# Fitting a minibinder to a Periweissella transcriptional repressor

This site on a transcriptional repressor from Periweissella poses a problem of mixed chemistry. Its helices and strands set leucines, an isoleucine and a tyrosine among charged and polar groups, so a binder must cover greasy surface without stranding a charge. Structures and binding outcomes here are all computed by a model, not measured in a laboratory.

The target sequence: MNLNNEIDVDQAVQIMKKGGLKATKQRLALLELLFVNKDFYQTLADLTKQMRVQFAKMSNETVYRNIKELEQLQIVETRLFDNGIRAKFQCDFNNTKHAHFICETCGRIIEIQQPDISPILAQLPGYIIEQEHFELIGKCAVCQAK

The starting 75-residue binder: EVDAAFLEDIARSYPFSRRARQMLRQAIRFLRRNARTMDRGDFNEIVRFLLLEVYFELDGPDSPEAAAIFRELIQ

The two are predicted to dock like this:
């Protein structure tokens, strides 16, 4: 259950179009794969394998290019893991909570409540905070049990 | 086919930008850490994507030099 937002593929498509990218069949299929697995940072290798089910001649270069274009529009986030580059669906326009647990083994993402930073803000009087980012990085229970 | 020694030779042979060299070193570290511990298909595909990142940093689609170095490696 998504407790923090109702971001969907249609909203991502609107952002894509406003950013100058055509909603081609390939881009729509890629967005759907990212959305379906939005609780994971997925490897580009896995995304490419899945894209090739419908688009048999899809090149690694084409997948990489599309991922970078979507990242530039903030629809997708990429992240380097110890075992390769991964991507996730990043369309969270109505959610002010930017805190996650990230499994560095499988890429699982769990939304967590943003911590109360009031005590920390008291240490920064007169400072303007433009961005806040909170992450817990480690192993999820499934990967830890292996 | 692609191993850390091969990429080291590429890194020495060409005047890469600072950022491209850093990305290439990341690929080399991945190769060294994971050469024997991962499924070969998964390993090879991850390596291709790490090298694609270098390729695009070098303006690969519009750079014949980058293509000459990396095109076969990223296929």
């Amino acid at each position: 259950m998504n407790l923090n937002n109702e971001i969907d593929v249609d909203q991502a498509v609107q952002i894509m179009k406003k950013g100058g990218l055509k909603a081609t069949k390939q881009r729509l299929a890629l967005l759907e794969l990212l959305f379906v697995n939005k609780d994971f940072y997925q490897t580009l290798a896995d995304l490419t394998k899945q894209m090739r089910v419908q688009f048999a001649k899809m090149s690694n270069e084409t997948v990489y290019r599309n991922i970078k274009e979507l990242e530039q529009l903030q629809i997708v986030e990429t992240r380097l893991f110890d075992n390769g580059i991964r991507a996730k669906f990043q369309c969270d326009f109505n959610n002010t909570k930017h805190a996650h647990f990230i499994c560095e083994t499988c890429g699982r993402i769990i939304e967590i409540q943003q911590p109360d930073i009031s005590p920390i803000l008291a240490q920064l009087p007169g400072y303007i905070i433009e961005q806040e980012h909170f992450e817990l990085i480690g192993k999820c229970a499934v990967c830890q049990a292996k | 086919e692609v191993d850390a020694a091969f990429l080291e030779d590429i890194a020495r042979s060409y005047p890469f930008s600072r950022r491209a060299r850093q990305m290439l070193r990341q690929a080399i570290r991945f190769l060294r850490r994971n050469a024997r511990t991962m499924d070969r298909g998964d390993f090879n595909e991850i390596v291709r994507f790490l090298l694609l990142e270098v390729y695009f940093e070098l303006d690969g689609p519009d750079s014949p030099e980058a293509a000459a170095i990396f095109r076969e490696l990223i296929q």

All mutations are in the binder. Its third helix lies against the target's helices, while its second reaches a target loop, Phe81 to Gly84.

## Mutant 1

Do isoleucine 46 to threonine, glutamate 53 to alanine and phenylalanine 56 to aspartate affect binding?

They seem to: predicted binding improves greatly, and all three are kept. In helix 3, Asp56 hydrogen-bonds to target Tyr64, where phenylalanine lay against Glu61, Tyr64 and Arg65. An acid plausibly suits the nearby target Arg65 and Lys68. Ala53 still touches Tyr64, Thr46 loosens from target Asn83, and binder Asp42 gains a salt bridge to target Lys49. No mutation can be credited alone.

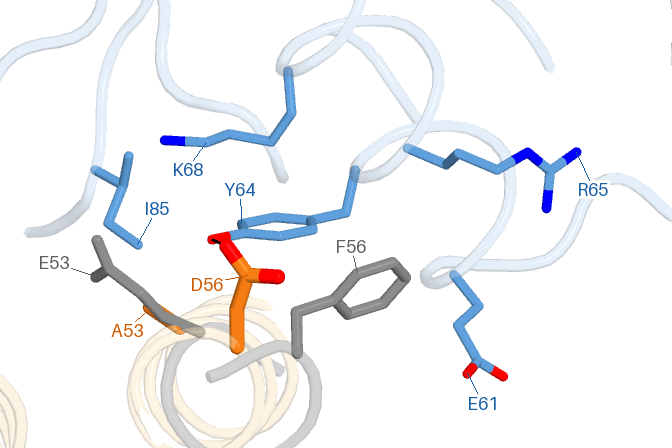
Phenylalanine 56 to aspartate and glutamate 53 to alanine near target Tyr64, Arg65 and Lys68, with old side chains gray, new ones orange and target residues blue. Dashes in these pictures mark polar contacts in a single prediction; the description keeps to bonds found in a majority of the models.

## Mutant 2

Do glutamine 26 to phenylalanine, glutamate 45 to asparagine, phenylalanine 49 to tyrosine and isoleucine 74 to asparagine make a stronger or weaker binder?

Much weaker than the best design so far, by prediction. Asn45 forfeits a salt bridge to target Arg52. Tyr49 hydrogen-bonds to target Thr48 and Asn60 but leaves Ala45, so its hydroxyl may fit this largely nonpolar pocket poorly. The other positions change little.

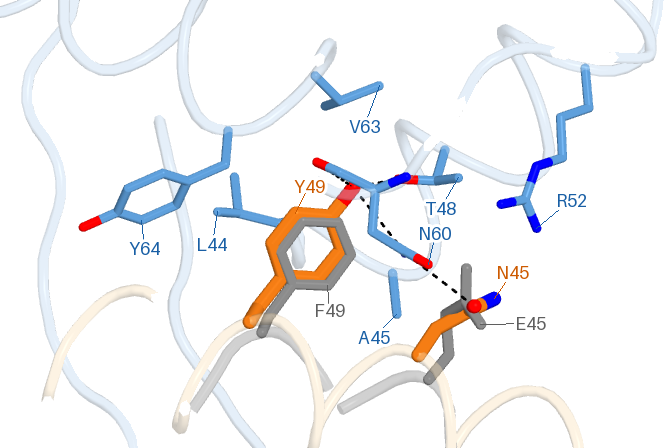
Phenylalanine 49 to tyrosine and glutamate 45 to asparagine, with target Thr48, Arg52 and Asn60.

## Mutant 3

What affinity change is expected from methionine 38 to valine, aspartate 42 to glutamate and alanine 53 to glycine?

A large decrease. Glu42 loses the salt bridge to target Lys49 yet stays near the like-charged Asp46. Gly53 only grazes target Tyr64 and may destabilize helix 3, while Val38, in a loop, gives up a faint contact with target Asn83.

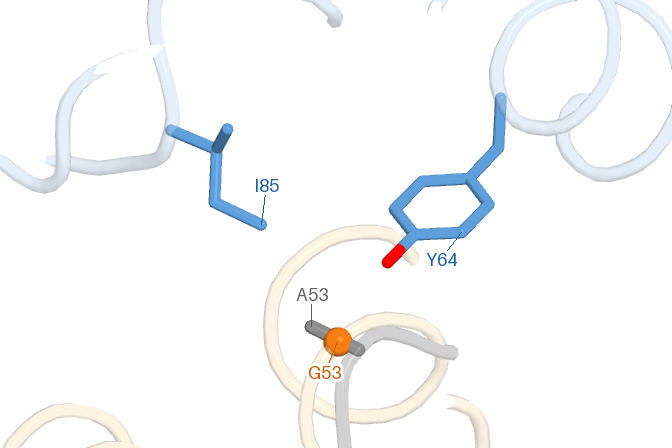
Alanine 53 to glycine beside target Tyr64 and Ile85.

## Mutant 4

Can a mutant with phenylalanine 30 to proline, arginine 48 to threonine and leucine 50 to phenylalanine out-bind the best design so far?

No, it is predicted to fall far short, and the model cannot place it reliably. The original residues rest on target Asn83, Asn60 and Ile85, respectively. Proline may disrupt helix 2, and a ring at 50 may crowd Ile85.

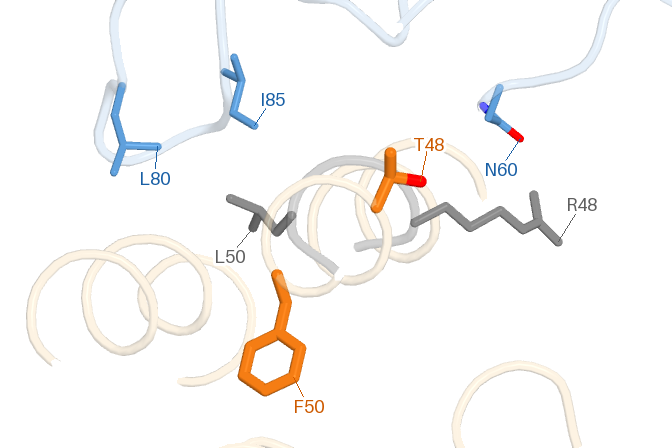
Arginine 48 to threonine and leucine 50 to phenylalanine, overlaid on the earlier pose, with target Asn60, Leu80 and Ile85.

## Mutant 5

How does binding shift, if at all, with methionine 23 to isoleucine, glycine 41 to glutamate, glutamate 45 to leucine and isoleucine 74 to glutamine?

It shifts upward in the prediction, and all four carry forward. Leu45 trades polar bonds with target Arg52 and Asn60 for packing against Lys49, while staying on Ala45. Glu41 also reaches Lys49, so covering that lysine's hydrocarbon stem may help. Ile23 and Gln74 remain peripheral, and binder Gln26 gains hydrogen bonds to the backbone of target Phe81 and Asp82.

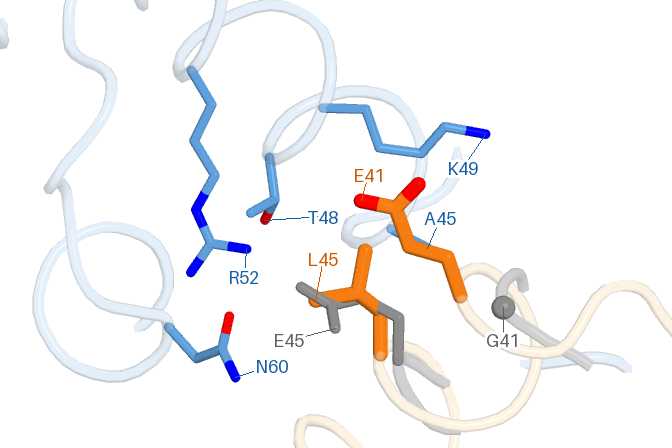
Glutamate 45 to leucine and glycine 41 to glutamate, with target Ala45, Lys49 and Arg52.

## Mutant 6

Would arginine 48 to isoleucine, phenylalanine 49 to leucine and leucine 52 to phenylalanine impair recognition, improve it or leave it steady?

Predicted recognition is severely impaired. Leu49 keeps target Leu44, Ala45 and Tyr64 but no longer reaches Thr48, Asn60 or Val63, which suggests an underfilled pocket. Ile48 and Phe52 meet the same partners as their predecessors.

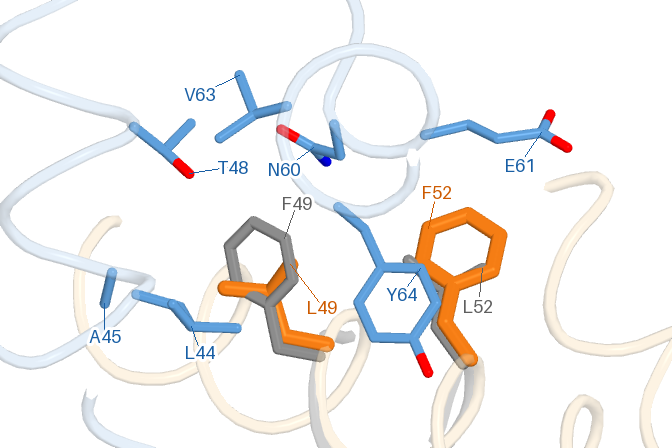
Phenylalanine 49 to leucine and leucine 52 to phenylalanine, with target Leu44, Asn60, Val63 and Tyr64.

## Mutant 7

Do leucine 45 to lysine, phenylalanine 49 to tyrosine, aspartate 56 to serine and glutamine 74 to glutamate affect binding?

They seem to: predicted binding weakens sharply, with no dependable binding arrangement. Lys45 would put positive charge near target Lys49 and Arg52, Tyr49 again adds a hydroxyl to the pocket, and Ser56 removes the acid beside target Tyr64. Position 74 had only brushed target Glu61.

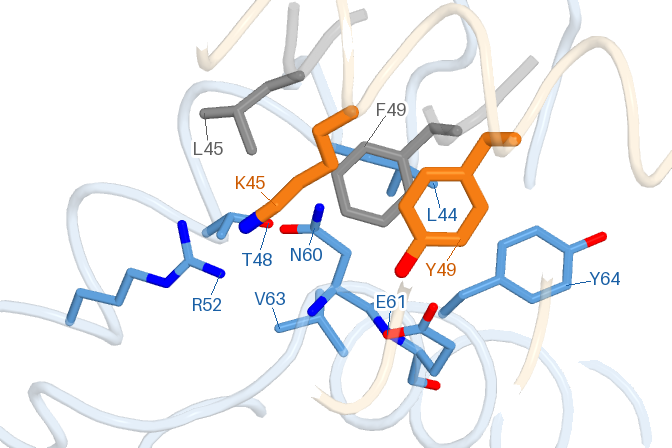
Phenylalanine 49 to tyrosine and leucine 45 to lysine, overlaid on the earlier pose, with target Leu44, Arg52 and Tyr64.

## Mutant 8

Is the binder stronger or weaker with alanine 11 to leucine, leucine 45 to aspartate, arginine 48 to serine and leucine 52 to phenylalanine?

Weaker, the model predicts. Asp45 forms a salt bridge with target Arg52, and both it and Ser48 hydrogen-bond to target Asn60. But binder positions 41 and 45 stop packing against target Lys49, which may cost more than those bonds return. Phe52 keeps its partners, and Leu11 stays off the interface.

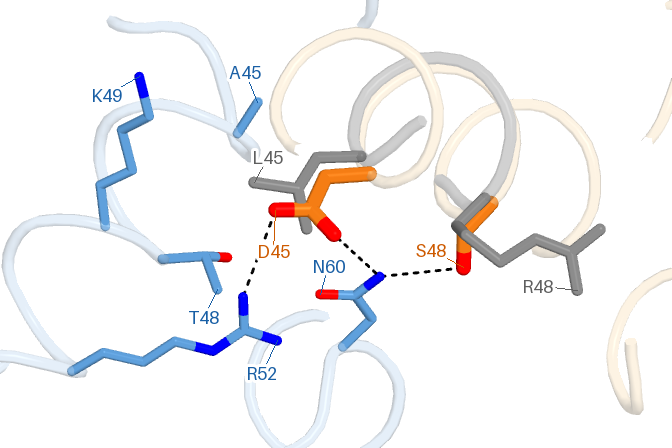
Leucine 45 to aspartate and arginine 48 to serine, with target Lys49, Arg52 and Asn60.

## Mutant 9

What is the expected affinity change for glutamine 26 to glutamate, aspartate 42 to proline and aspartate 56 to glutamate?

A steep decrease, with no trustworthy placement. Glu26 cannot donate hydrogen bonds to the target loop as glutamine can, and it would face the acidic Asp82. Pro42 removes the acid paired with target Lys49, and Glu56 may overreach target Tyr64.

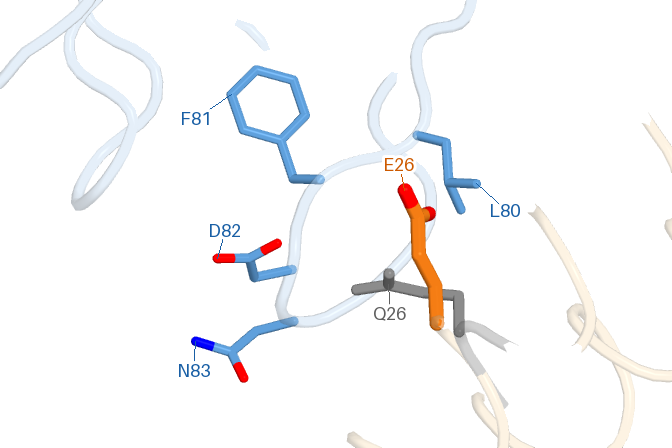
Glutamine 26 to glutamate, overlaid on the earlier pose, with target Leu80 to Asn83.

## Mutant 10

Can glutamine 26 to asparagine, phenylalanine 30 to glutamine, leucine 50 to alanine and alanine 53 to methionine beat the best design so far?

No, predicted binding falls far short, and the pose is uncertain. Asn26 has less reach toward the target loop, while Gln30 and Ala50 strip nonpolar bulk from target Asn83 and Ile85. Met53 may be too large beside target Tyr64.

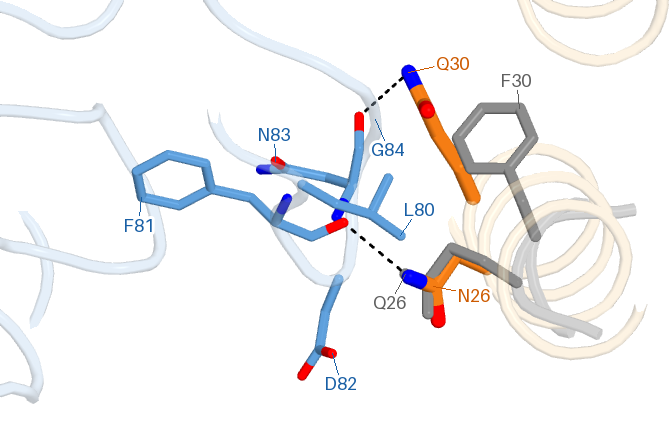
Glutamine 26 to asparagine and phenylalanine 30 to glutamine, with target Leu80 to Gly84.

## Mutant 11

Which way, if any, does binding shift with phenylalanine 30 to tryptophan, arginine 48 to phenylalanine and phenylalanine 49 to asparagine?

Far downward, by prediction. Asn49 abandons most of the pocket and hydrogen-bonds to the backbone of target Ile85. Trp30 adds contact with target Asp82 and Phe48 settles on Asn60 and Glu61, apparently without compensating. Binder Gln22 and Gln26 also leave target Leu80.

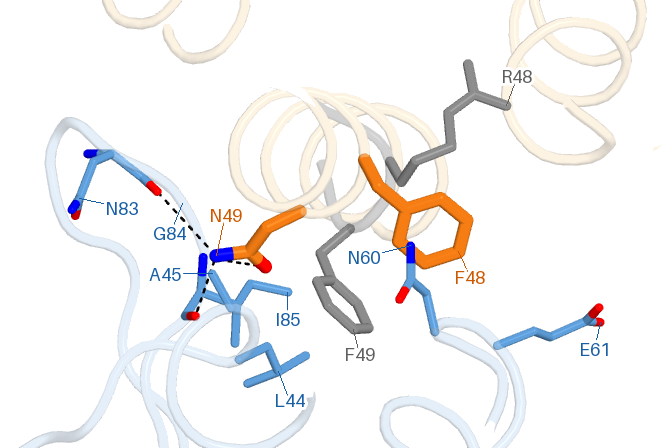
Phenylalanine 49 to asparagine and arginine 48 to phenylalanine, with target Leu44, Asn60 and Ile85.

## Mutant 12

Would recognition suffer, improve or hold with glutamate 41 to aspartate, leucine 50 to isoleucine, alanine 53 to glycine and glutamine 74 to valine?

It is predicted to suffer badly. The binder shifts position: Asp41 leaves target Lys49, Ile50 moves from target Ile85 to Leu80, Gly53 loses target Tyr64, and Val74 has no steady partner. Smaller side chains at 41 and 53 may hold helix 3 less firmly in place.

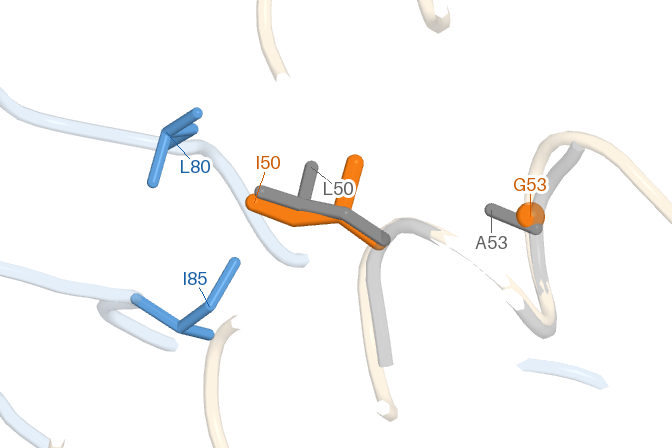
Leucine 50 to isoleucine and alanine 53 to glycine, with the old binder overlaid on the new pose, near target Leu80 and Ile85.

## Mutant 13

Do phenylalanine 30 to tyrosine, arginine 33 to glutamine, phenylalanine 49 to arginine and alanine 53 to glycine affect binding?

They seem to: modelled binding weakens greatly, and no convincing pose emerges. Arg49 would bury a charge near target Leu44 and Val63, a likely penalty. Gly53 again removes a methyl from target Tyr64, while the helix 2 mutations alter residues facing target Asp82 and Asn83.

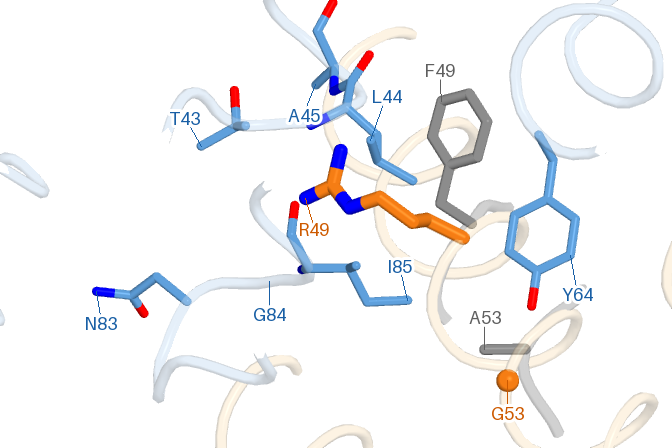
Phenylalanine 49 to arginine and alanine 53 to glycine, overlaid on the earlier pose, with target Leu44, Tyr64 and Ile85.

## Mutant 14

Do isoleucine 23 to phenylalanine, arginine 33 to asparagine, leucine 52 to lysine and aspartate 56 to valine give a stronger or weaker binder?

A far weaker one is predicted, and its placement is unreliable. Lys52 puts charge where leucine covered target Asn60, Glu61 and Tyr64, and Val56 cannot hydrogen-bond to that tyrosine. Positions 23 and 33 had only light contacts.

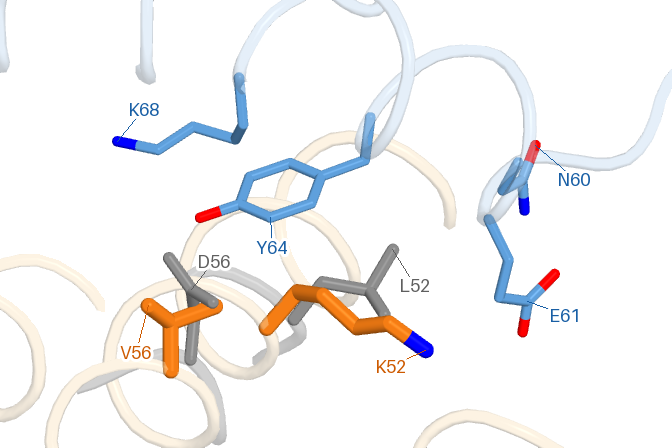
Leucine 52 to lysine and aspartate 56 to valine, overlaid on the earlier pose, with target Glu61, Tyr64 and Lys68.

## Mutant 15

What affinity change is expected from glutamine 26 to valine, arginine 48 to serine and leucine 52 to methionine?

An increase, and all three are kept. Val26 still rests on target Leu80 and Asp82 without glutamine's backbone hydrogen bonds, and binder Ile23 settles against Leu80. Flexible Met52 keeps leucine's partners. Ser48 hydrogen-bonds to target Asn60, which arginine only skimmed, though the same bond does not rescue mutant 8.

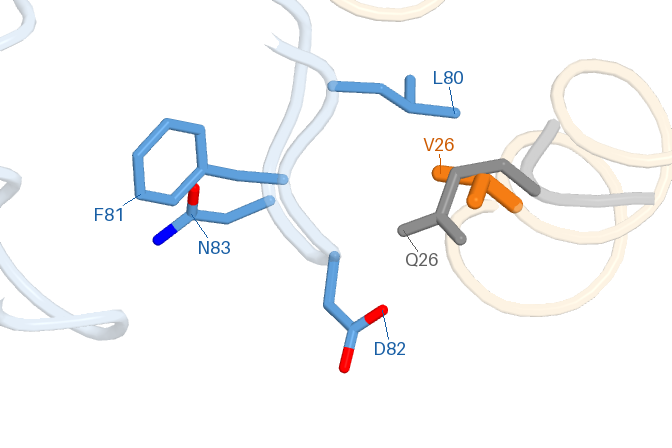
Glutamine 26 to valine, with target Leu80 to Asn83.

## Mutant 16

Can a mutant with valine 26 to phenylalanine, leucine 45 to lysine and leucine 50 to asparagine out-bind the best design so far?

No, it falls far short in the prediction. Lys45 leaves target Lys49 and sits near Arg52, probably repelling it. Asn50 scarcely reaches target Ile85, and binder Ser48 loses its bond to target Asn60. Phe26 adds contact with target Phe81, evidently too little to offset the losses.

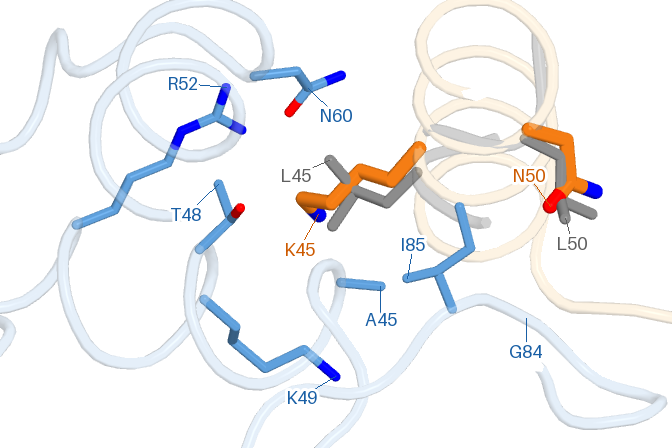
Leucine 45 to lysine and leucine 50 to asparagine, with target Lys49, Arg52 and Ile85.

## Mutant 17

How does binding shift, if at all, with arginine 19 to isoleucine, glutamine 22 to leucine and glutamate 41 to leucine?

Predicted binding drops sharply, leaving no reliable pose. Positions 19 and 22 border target Leu80, where nonpolar residues might seem welcome, so the contacts explain little there. Leu41 removes an acid beside target Lys49, one possible cost.

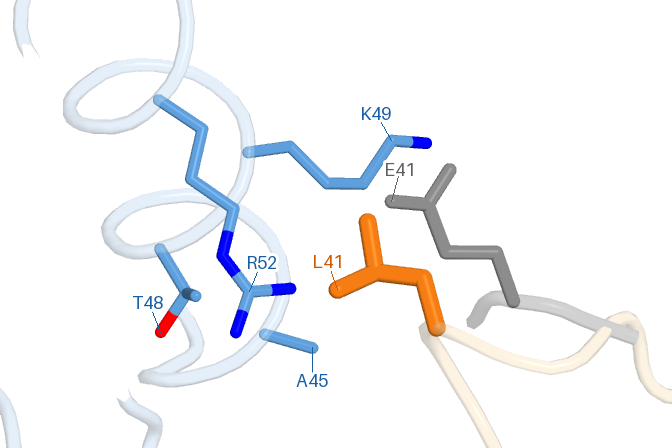
Glutamate 41 to leucine, overlaid on the earlier pose, with target Lys49 and Arg52.

## What the target asks of a binder

The best design overall is mutant 15, which includes the mutations of mutants 1 and 5. It is predicted to bind far better than the start, with a confidently modelled interface.

Its sequence: EVDAAFLEDIARSYPFSRRARQILRVAIRFLRRNARTMDREDFNLTVSFLLMAVYDELDGPDSPEAAAIFRELQQ

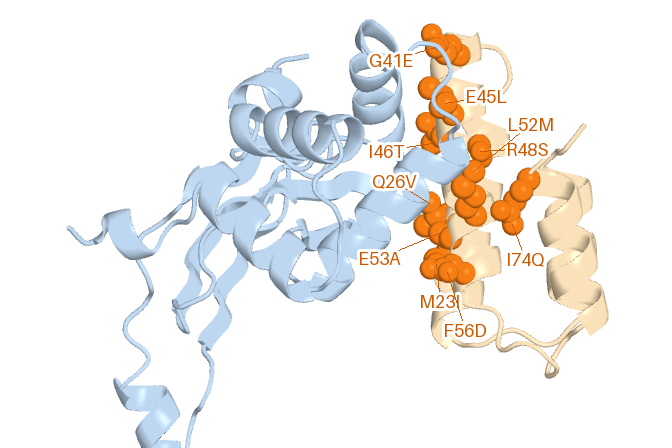
The final complex, with the target pale blue, the binder pale orange and side chains that differ from the start as orange spheres.

Because mutations come in groups, each preference is an inference. The predictions favor a nonpolar center on binder helix 3: Phe49 in the pocket lined by target Leu44, Val63 and Tyr64, Leu45 over target Ala45 and Lys49, Leu50 on target Ile85, and methionine or leucine at 52 against target Tyr64.

Around that center they favor acids. Binder Glu41 and Asp42 meet target Lys49, while binder Asp56 hydrogen-bonds to target Tyr64 and forms salt bridges with Arg65 and Lys68. Small residues suit 48 (serine, bonded to target Asn60) and 53 (alanine). On helix 2, Gln22, Ile23 and Val26 cover target Leu80, Arg29 pairs with target Asp82, and Phe30 rests on target Asn83.

The predictions argue against replacing binder Phe49, Phe30, Leu50 or Asp56, against lysine at 45 or 52, against glycine at 53, and against proline in the contacting helices. Extra polar bonds are not expected to pay when they cost nonpolar packing.